# Design review: an antibody Fv against a bacterial PepSY domain-containing protein

The target was a bacterial PepSY domain-containing protein, or possibly one domain of it. Its binding site was an acidic surface formed by part of a helix, neighbouring strands and several loops.

Target sequence: MSDSDTSSDNKVTRSNVIDKVEAYEGHPLDTDTYTFKEPEQNEDGDWGFSILDKEGNLEGSYIVTSDGEVTKYDENGGEIE

Starting Fv: VH: QVQLQESGPGLVAPSQSLSITCTVSGFSLTYSDVNWVRQPPGKGLEWLGMISRNDSEDYNSALKSRLSISKDNSKSQVFLKMNSLHTDDTARYYCARVYPRQKRYWGQGTTVTVSS VL: DIVLTQSPASLSASVGETVTITCRASGNVKNFAAWYQQKQGKSPQLLVYYTSKLGDGVPSRFSGSGSGTQYSLKINSLQPDDFGSYYCQHTYSYPTTFGGGTKLEIK

All structures and binding changes described here came from computer prediction, and none was measured. Binder residues carry H: or L: for the heavy or light chain, target residues have no prefix, and numbering is sequential along each chain.

In the starting model, the light chain covered the helix end and loop from Glu22 to Pro28. The heavy chain shared Tyr24 and His27 in that stretch and also reached Tyr34 and several acidic residues. Each round was built on and compared with the reference, the best design up to that point.

## The helix end and its surroundings

Round 1 combined H:K103N and L:F32M. H:Lys103 in CDR-H3 had formed a salt bridge with Glu81, while L:Phe32 in CDR-L1 had lain against Glu22, Gly26, His27 and Pro28. One would expect this variant to bind more weakly than the reference, and it was dropped. It could not be placed reliably on the target. Losing either the charge pair or the flat ring against the loop may have been responsible.

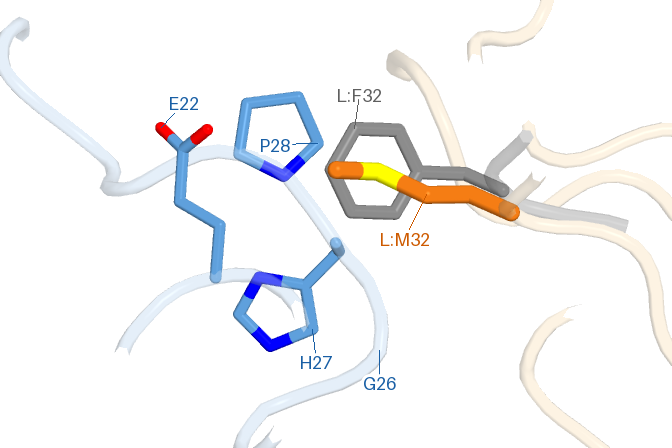
L:F32M beside Glu22, Gly26, His27 and Pro28, with the old side chain gray, the new one orange and target residues blue. In every panel, a dashed line is a polar contact in that particular model; the text goes by what most predictions agree on, which may be fewer bonds.

Round 2 paired L:F32N, at the same loop contact, with L:Y50W in CDR-L2, where the tyrosine had rested on Ala23. The pair seemed to diminish predicted affinity and was set aside. No dependable binding geometry emerged. A small polar amide would plausibly cover the loop poorly, and tryptophan may have crowded the helix.

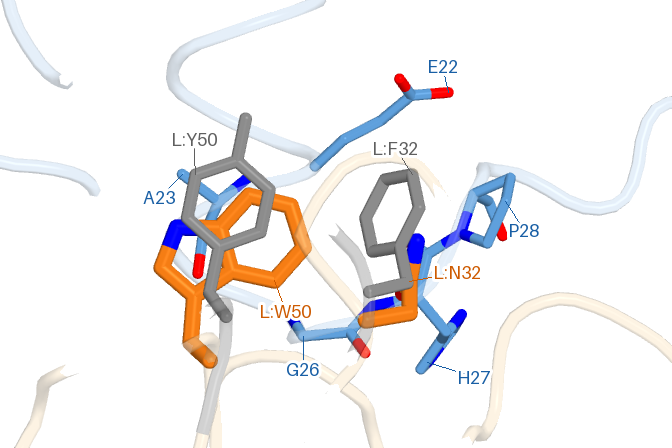
L:F32N and L:Y50W laid onto the earlier pose, near Glu22, Ala23 and Gly26 to Pro28.

Round 3 made H:S56T in CDR-H2 and L:Y49F in the framework. The serine had no lasting target contact, and the tyrosine only grazed Ala23, Tyr24 and Gly26. The computed binding call was about unchanged, so the reference stayed. Threonine remained unengaged and phenylalanine grazed the same residues, suggesting that the tyrosine hydroxyl contributed little.

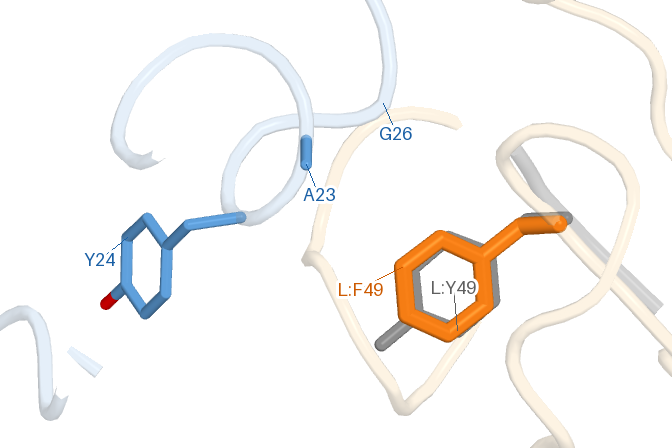
L:Y49F with Ala23, Tyr24 and Gly26.

Round 4 introduced H:N54Y and L:F32H, replacing a CDR-H2 asparagine hydrogen-bonded to Tyr34 and the phenyl ring on the loop. Predicted affinity was classed as compromised, and neither substitution was kept. The pose was uncertain. Histidine is smaller and more polar than phenylalanine, and tyrosine may not have fitted the asparagine's place, but the effects could not be separated.

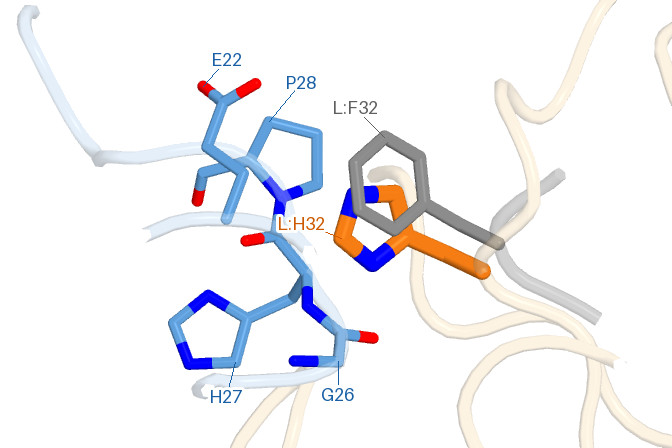
L:F32H laid onto the earlier pose, with Glu22 and Gly26 to Pro28.

Round 5 tried H:R101M with L:F32Y. H:Arg101 in CDR-H3 had both leaned on and hydrogen-bonded to Tyr24, close to the patch under L:Phe32. The variant was flagged as probably looser than the reference in the model and was discarded. Its contacts could not be assigned with confidence. Methionine gave up charge and hydrogen bonding, while the added hydroxyl at L:32 may have lacked room.

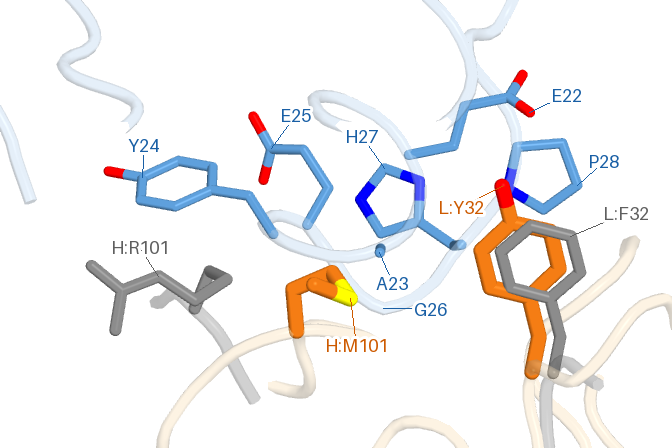
H:R101M and L:F32Y laid onto the earlier pose, along Glu22 to Pro28.

## The heavy-chain loops and the light-chain rim

Round 6 brought together H:Y31S, H:S56I, H:Y99H and L:T96Y. H:Tyr31 in CDR-H1 had contacted Asp74 and hydrogen-bonded to Glu75, and H:Tyr99 in CDR-H3 had sat against His27. Neither H:Ser56 nor L:Thr96 in CDR-L3 had a consistent partner. The call was that predicted binding went up, and all four substitutions entered the reference.

The Fv shifted on the target. H:Ile56 met Thr33 and H:His99 hydrogen-bonded to the Glu81 backbone, while H:Ser31 brushed Ile80 and L:Tyr96 brushed His27. H:Pro100 gained packing against Tyr24, whereas H:Arg101 lost its hydrogen bond there and L:Lys53 eased off Ala23. Replacing two bulky tyrosines may have let the heavy chain settle differently, though no single substitution could be credited.

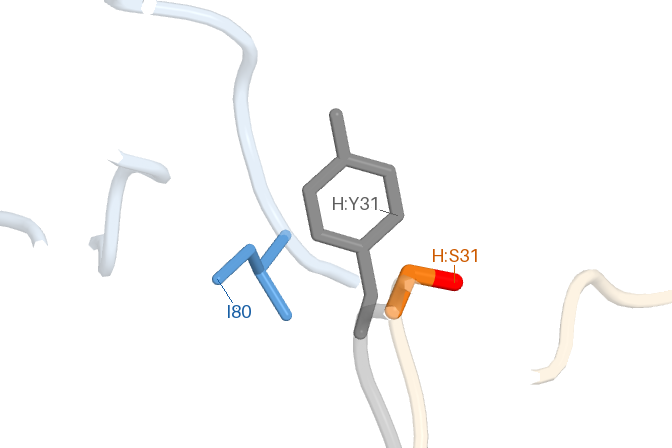
H:Y31S near Ile80, with the old binder laid onto the new pose.

Round 7 made H:S32A in CDR-H1 and L:V29I in CDR-L1, at positions without persistent target contacts. One would expect this variant to bind about as tightly as the reference, which was retained. Neither new side chain engaged the target, consistent with modest changes being tolerated outside the contact surface.

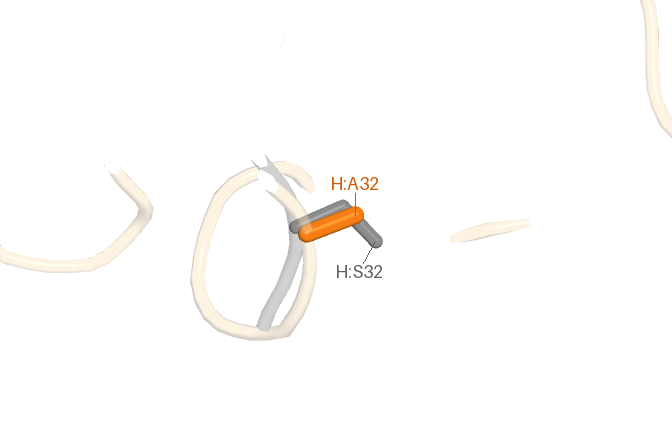
H:S32A, with no target residue close enough to be drawn.

Round 8 combined L:K30R in CDR-L1 with L:K53L in CDR-L2. L:Lys30 had no stable partner, and L:Lys53 only skimmed Ala23. The pair seemed to enhance modelled affinity and was carried forward. L:Arg30 formed a salt bridge with Glu22, while L:Leu53 skimmed Ala23 as before. Arginine's longer reach and broad charged tip offered a likely explanation, although that substitution was not tested alone.

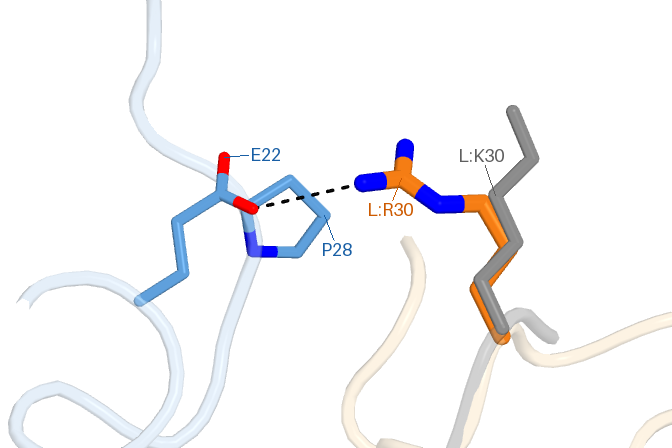
L:K30R with Glu22 and Pro28.

## Contacts around Ala23, Tyr24 and Tyr34

Round 9 introduced H:R53K, H:R101G, L:Y50G and L:Y96S. H:Arg53 in CDR-H2 had been near the similarly charged Lys72, and H:Arg101 had contacted Tyr24 and paired with Glu81. L:Tyr50 had covered Ala23, and L:Tyr96 had just reached His27. The computed binding call was greatly weakened relative to the reference, and the set was rejected. The model found no trustworthy placement. The two glycines removed packing side chains and may have loosened their loops, a plausible but unisolated cause.

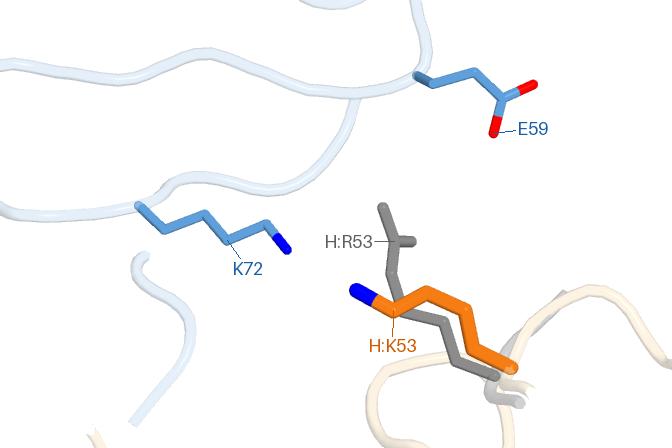
H:R53K laid onto the earlier pose, near Glu59 and Lys72.

Round 10 paired H:N54Q with H:R101K. The asparagine had hydrogen-bonded to Tyr34, and the arginine had engaged Tyr24 and Glu81. Predicted affinity was classed as essentially unaltered, and the reference stood. H:Gln54 now rested against Tyr34, while H:Lys101 kept the Tyr24 packing and formed a salt bridge with Glu79. With several carboxylates nearby, a long positive side chain could apparently exchange partners at little cost.

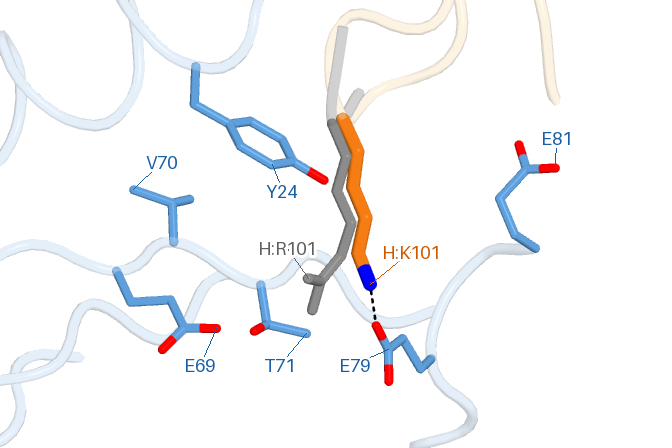
H:R101K among Tyr24, Glu69, Val70, Thr71, Glu79 and Glu81.

Round 11 made L:F32W and L:Y50I, changing the ring over Glu22 and Gly26 to Pro28 and the ring over Ala23. The prediction flagged this variant as probably much looser than the reference, and it was not kept. No reliable pose was obtained. Tryptophan may have been too large for the loop surface, and branched isoleucine may have been a poor stand-in for a flat ring.

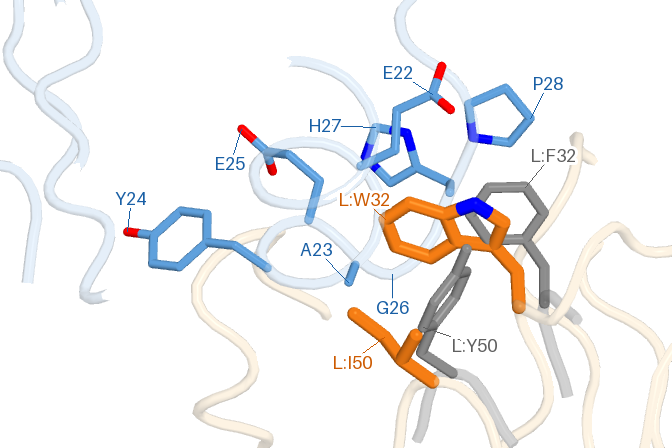
L:F32W and L:Y50I laid onto the earlier pose, along Glu22 to Pro28.

Round 12 tried H:S52L in CDR-H2 and L:T51A in CDR-L2, where neither original residue held a steady contact with the target. The call was that computed binding rose, and this variant became the reference. The new residues were also unengaged, but H:Arg101 gained a salt bridge with Glu69 and a hydrogen bond to the Val70 backbone. An indirect effect on loop positioning was possible, but contacts at the substituted sites did not explain the gain.

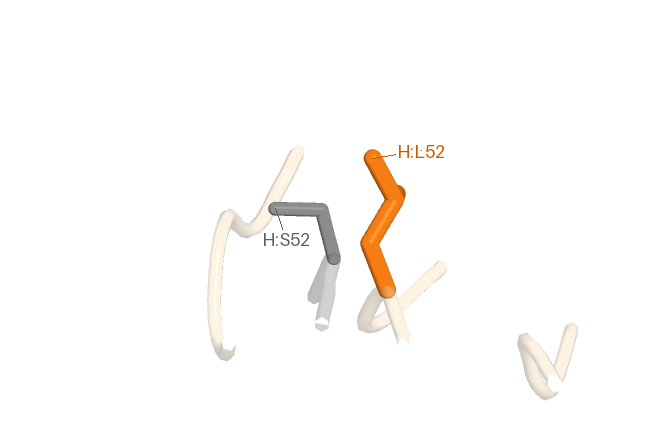
H:S52L, with no target residue near enough to be shown.

## CDR-H3 and its neighbours

Round 13 combined H:P100L with L:T91N. H:Pro100 had nestled against Tyr24 and Ile80, and L:Thr91 in CDR-L3 had hydrogen-bonded to the Gly26 backbone. One would expect this variant to bind far more weakly than the reference, and it was dropped.

The pose moved, leaving H:Leu100 in marginal contact with Glu25 and Glu81, and L:Asn91 with Gly26 to Pro28. H:Arg53 traded Ile80 packing for a hydrogen bond to Tyr34, which H:Asn54 lost. H:Arg101 traded its Glu69 salt bridge for a hydrogen bond to the Glu81 backbone, and H:Ile56 picked up packing on Thr33. These new contacts apparently could not make up for the rigid proline's fit, the threonine's hydrogen bond, or both.

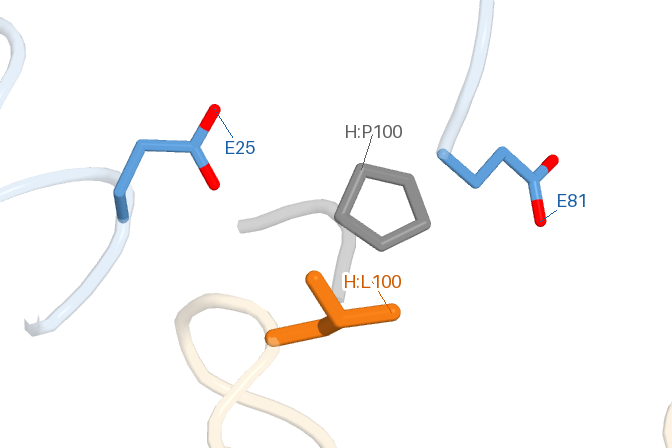
H:P100L near Glu25 and Glu81, with the old binder laid onto the new pose.

Round 14 paired H:P100Y with L:F32T, replacing the proline on Tyr24 and Ile80 and the phenylalanine on the helix end and loop. The pair seemed to diminish predicted affinity sharply and was discarded. The binding geometry was unresolved. Tyrosine may have overfilled the proline's space, while threonine was probably too short to cover the loop.

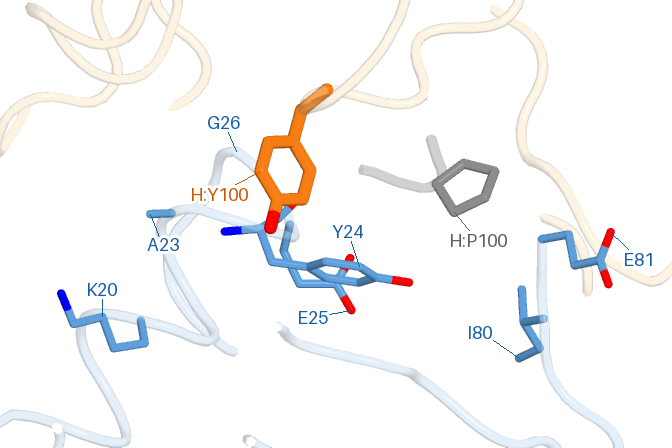
H:P100Y laid onto the earlier pose, with Lys20, Ala23 to Gly26, Ile80 and Glu81.

Round 15 made H:D58H and H:R101K. H:Asp58 in CDR-H2 had no regular target contact. H:Arg101 by then lay against Tyr24, formed salt bridges with Glu69 and Glu79, and hydrogen-bonded to Thr71 and the Val70 backbone. The computed binding call was improved relative to the reference, and both substitutions were kept.

H:His58 made no lasting contact and H:Lys101 retained only the Tyr24 packing, so the contacts did not account for the improvement. Since the pair containing H:R101K in round 10 had been neutral, removing a negative charge from a binder facing an acidic target may have helped. The background differed between those rounds, however, so this remained an inference.

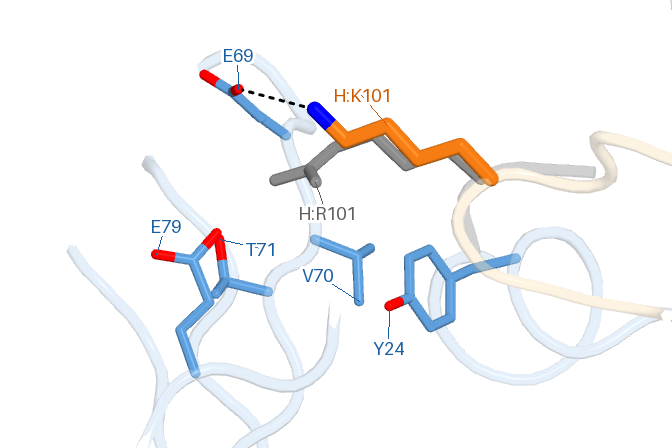
H:R101K with Tyr24, Glu69, Val70, Thr71 and Glu79.

## The interface as a whole

The round 15 variant was the best design overall. It was predicted to bind far better than the starting Fv, with moderate confidence in the modelled interface. It carried H:Y31S, H:S52L, H:S56I, H:D58H, H:Y99H, H:R101K, L:K30R, L:T51A, L:K53L and L:T96Y.

Final Fv: VH: QVQLQESGPGLVAPSQSLSITCTVSGFSLTSSDVNWVRQPPGKGLEWLGMILRNDIEHYNSALKSRLSISKDNSKSQVFLKMNSLHTDDTARYYCARVHPKQKRYWGQGTTVTVSS VL: DIVLTQSPASLSASVGETVTITCRASGNVRNFAAWYQQKQGKSPQLLVYYASLLGDGVPSRFSGSGSGTQYSLKINSLQPDDFGSYYCQHTYSYPYTFGGGTKLEIK

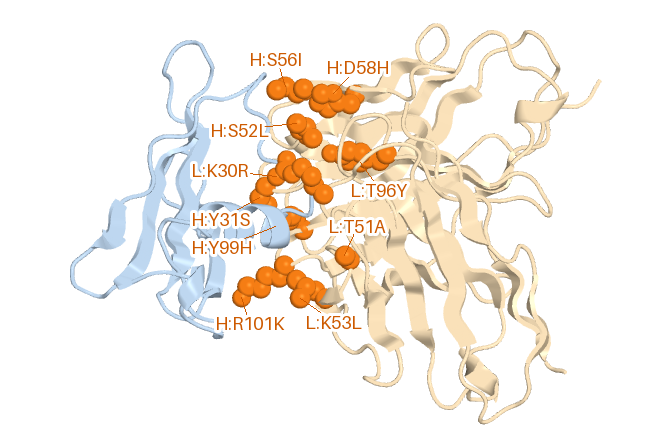
The whole final complex, with the target pale blue, the binder pale orange and side chains that differ from the start as orange spheres.

On the light chain, the predictions favored a close fit over Glu22 to Pro28: phenylalanine at L:32, tyrosines at L:50 on Ala23 and L:92 on Pro28, threonine at L:91 bonding to the Gly26 backbone, and arginine at L:30 pairing with Glu22. Every variant that replaced L:Phe32 or L:Tyr50 fared worse, even with another aromatic residue, although each carried at least one other substitution. L:Tyr92 was never varied.

On the heavy chain, they favored a CDR-H3 gathered around Tyr24, with histidine at H:99, proline at H:100 and a long positive side chain, lysine or arginine, at H:101. The unvaried H:Gln102 bonded to the backbone of Tyr24 and Glu25. Elsewhere, a small H:Ser31 met Ile80, the amide of H:Asn54 bonded to Tyr34 and Glu59, and H:Arg53 engaged Glu75, Ile80 and the Glu59 backbone despite nearby Lys72.

The predictions argued against enlarging H:Pro100, disturbing L:Thr91 or removing positive charge from CDR-H3, all on evidence from combined substitutions. They favored preserving those features and the light-chain rings while exploring the rim and positions just outside direct contact.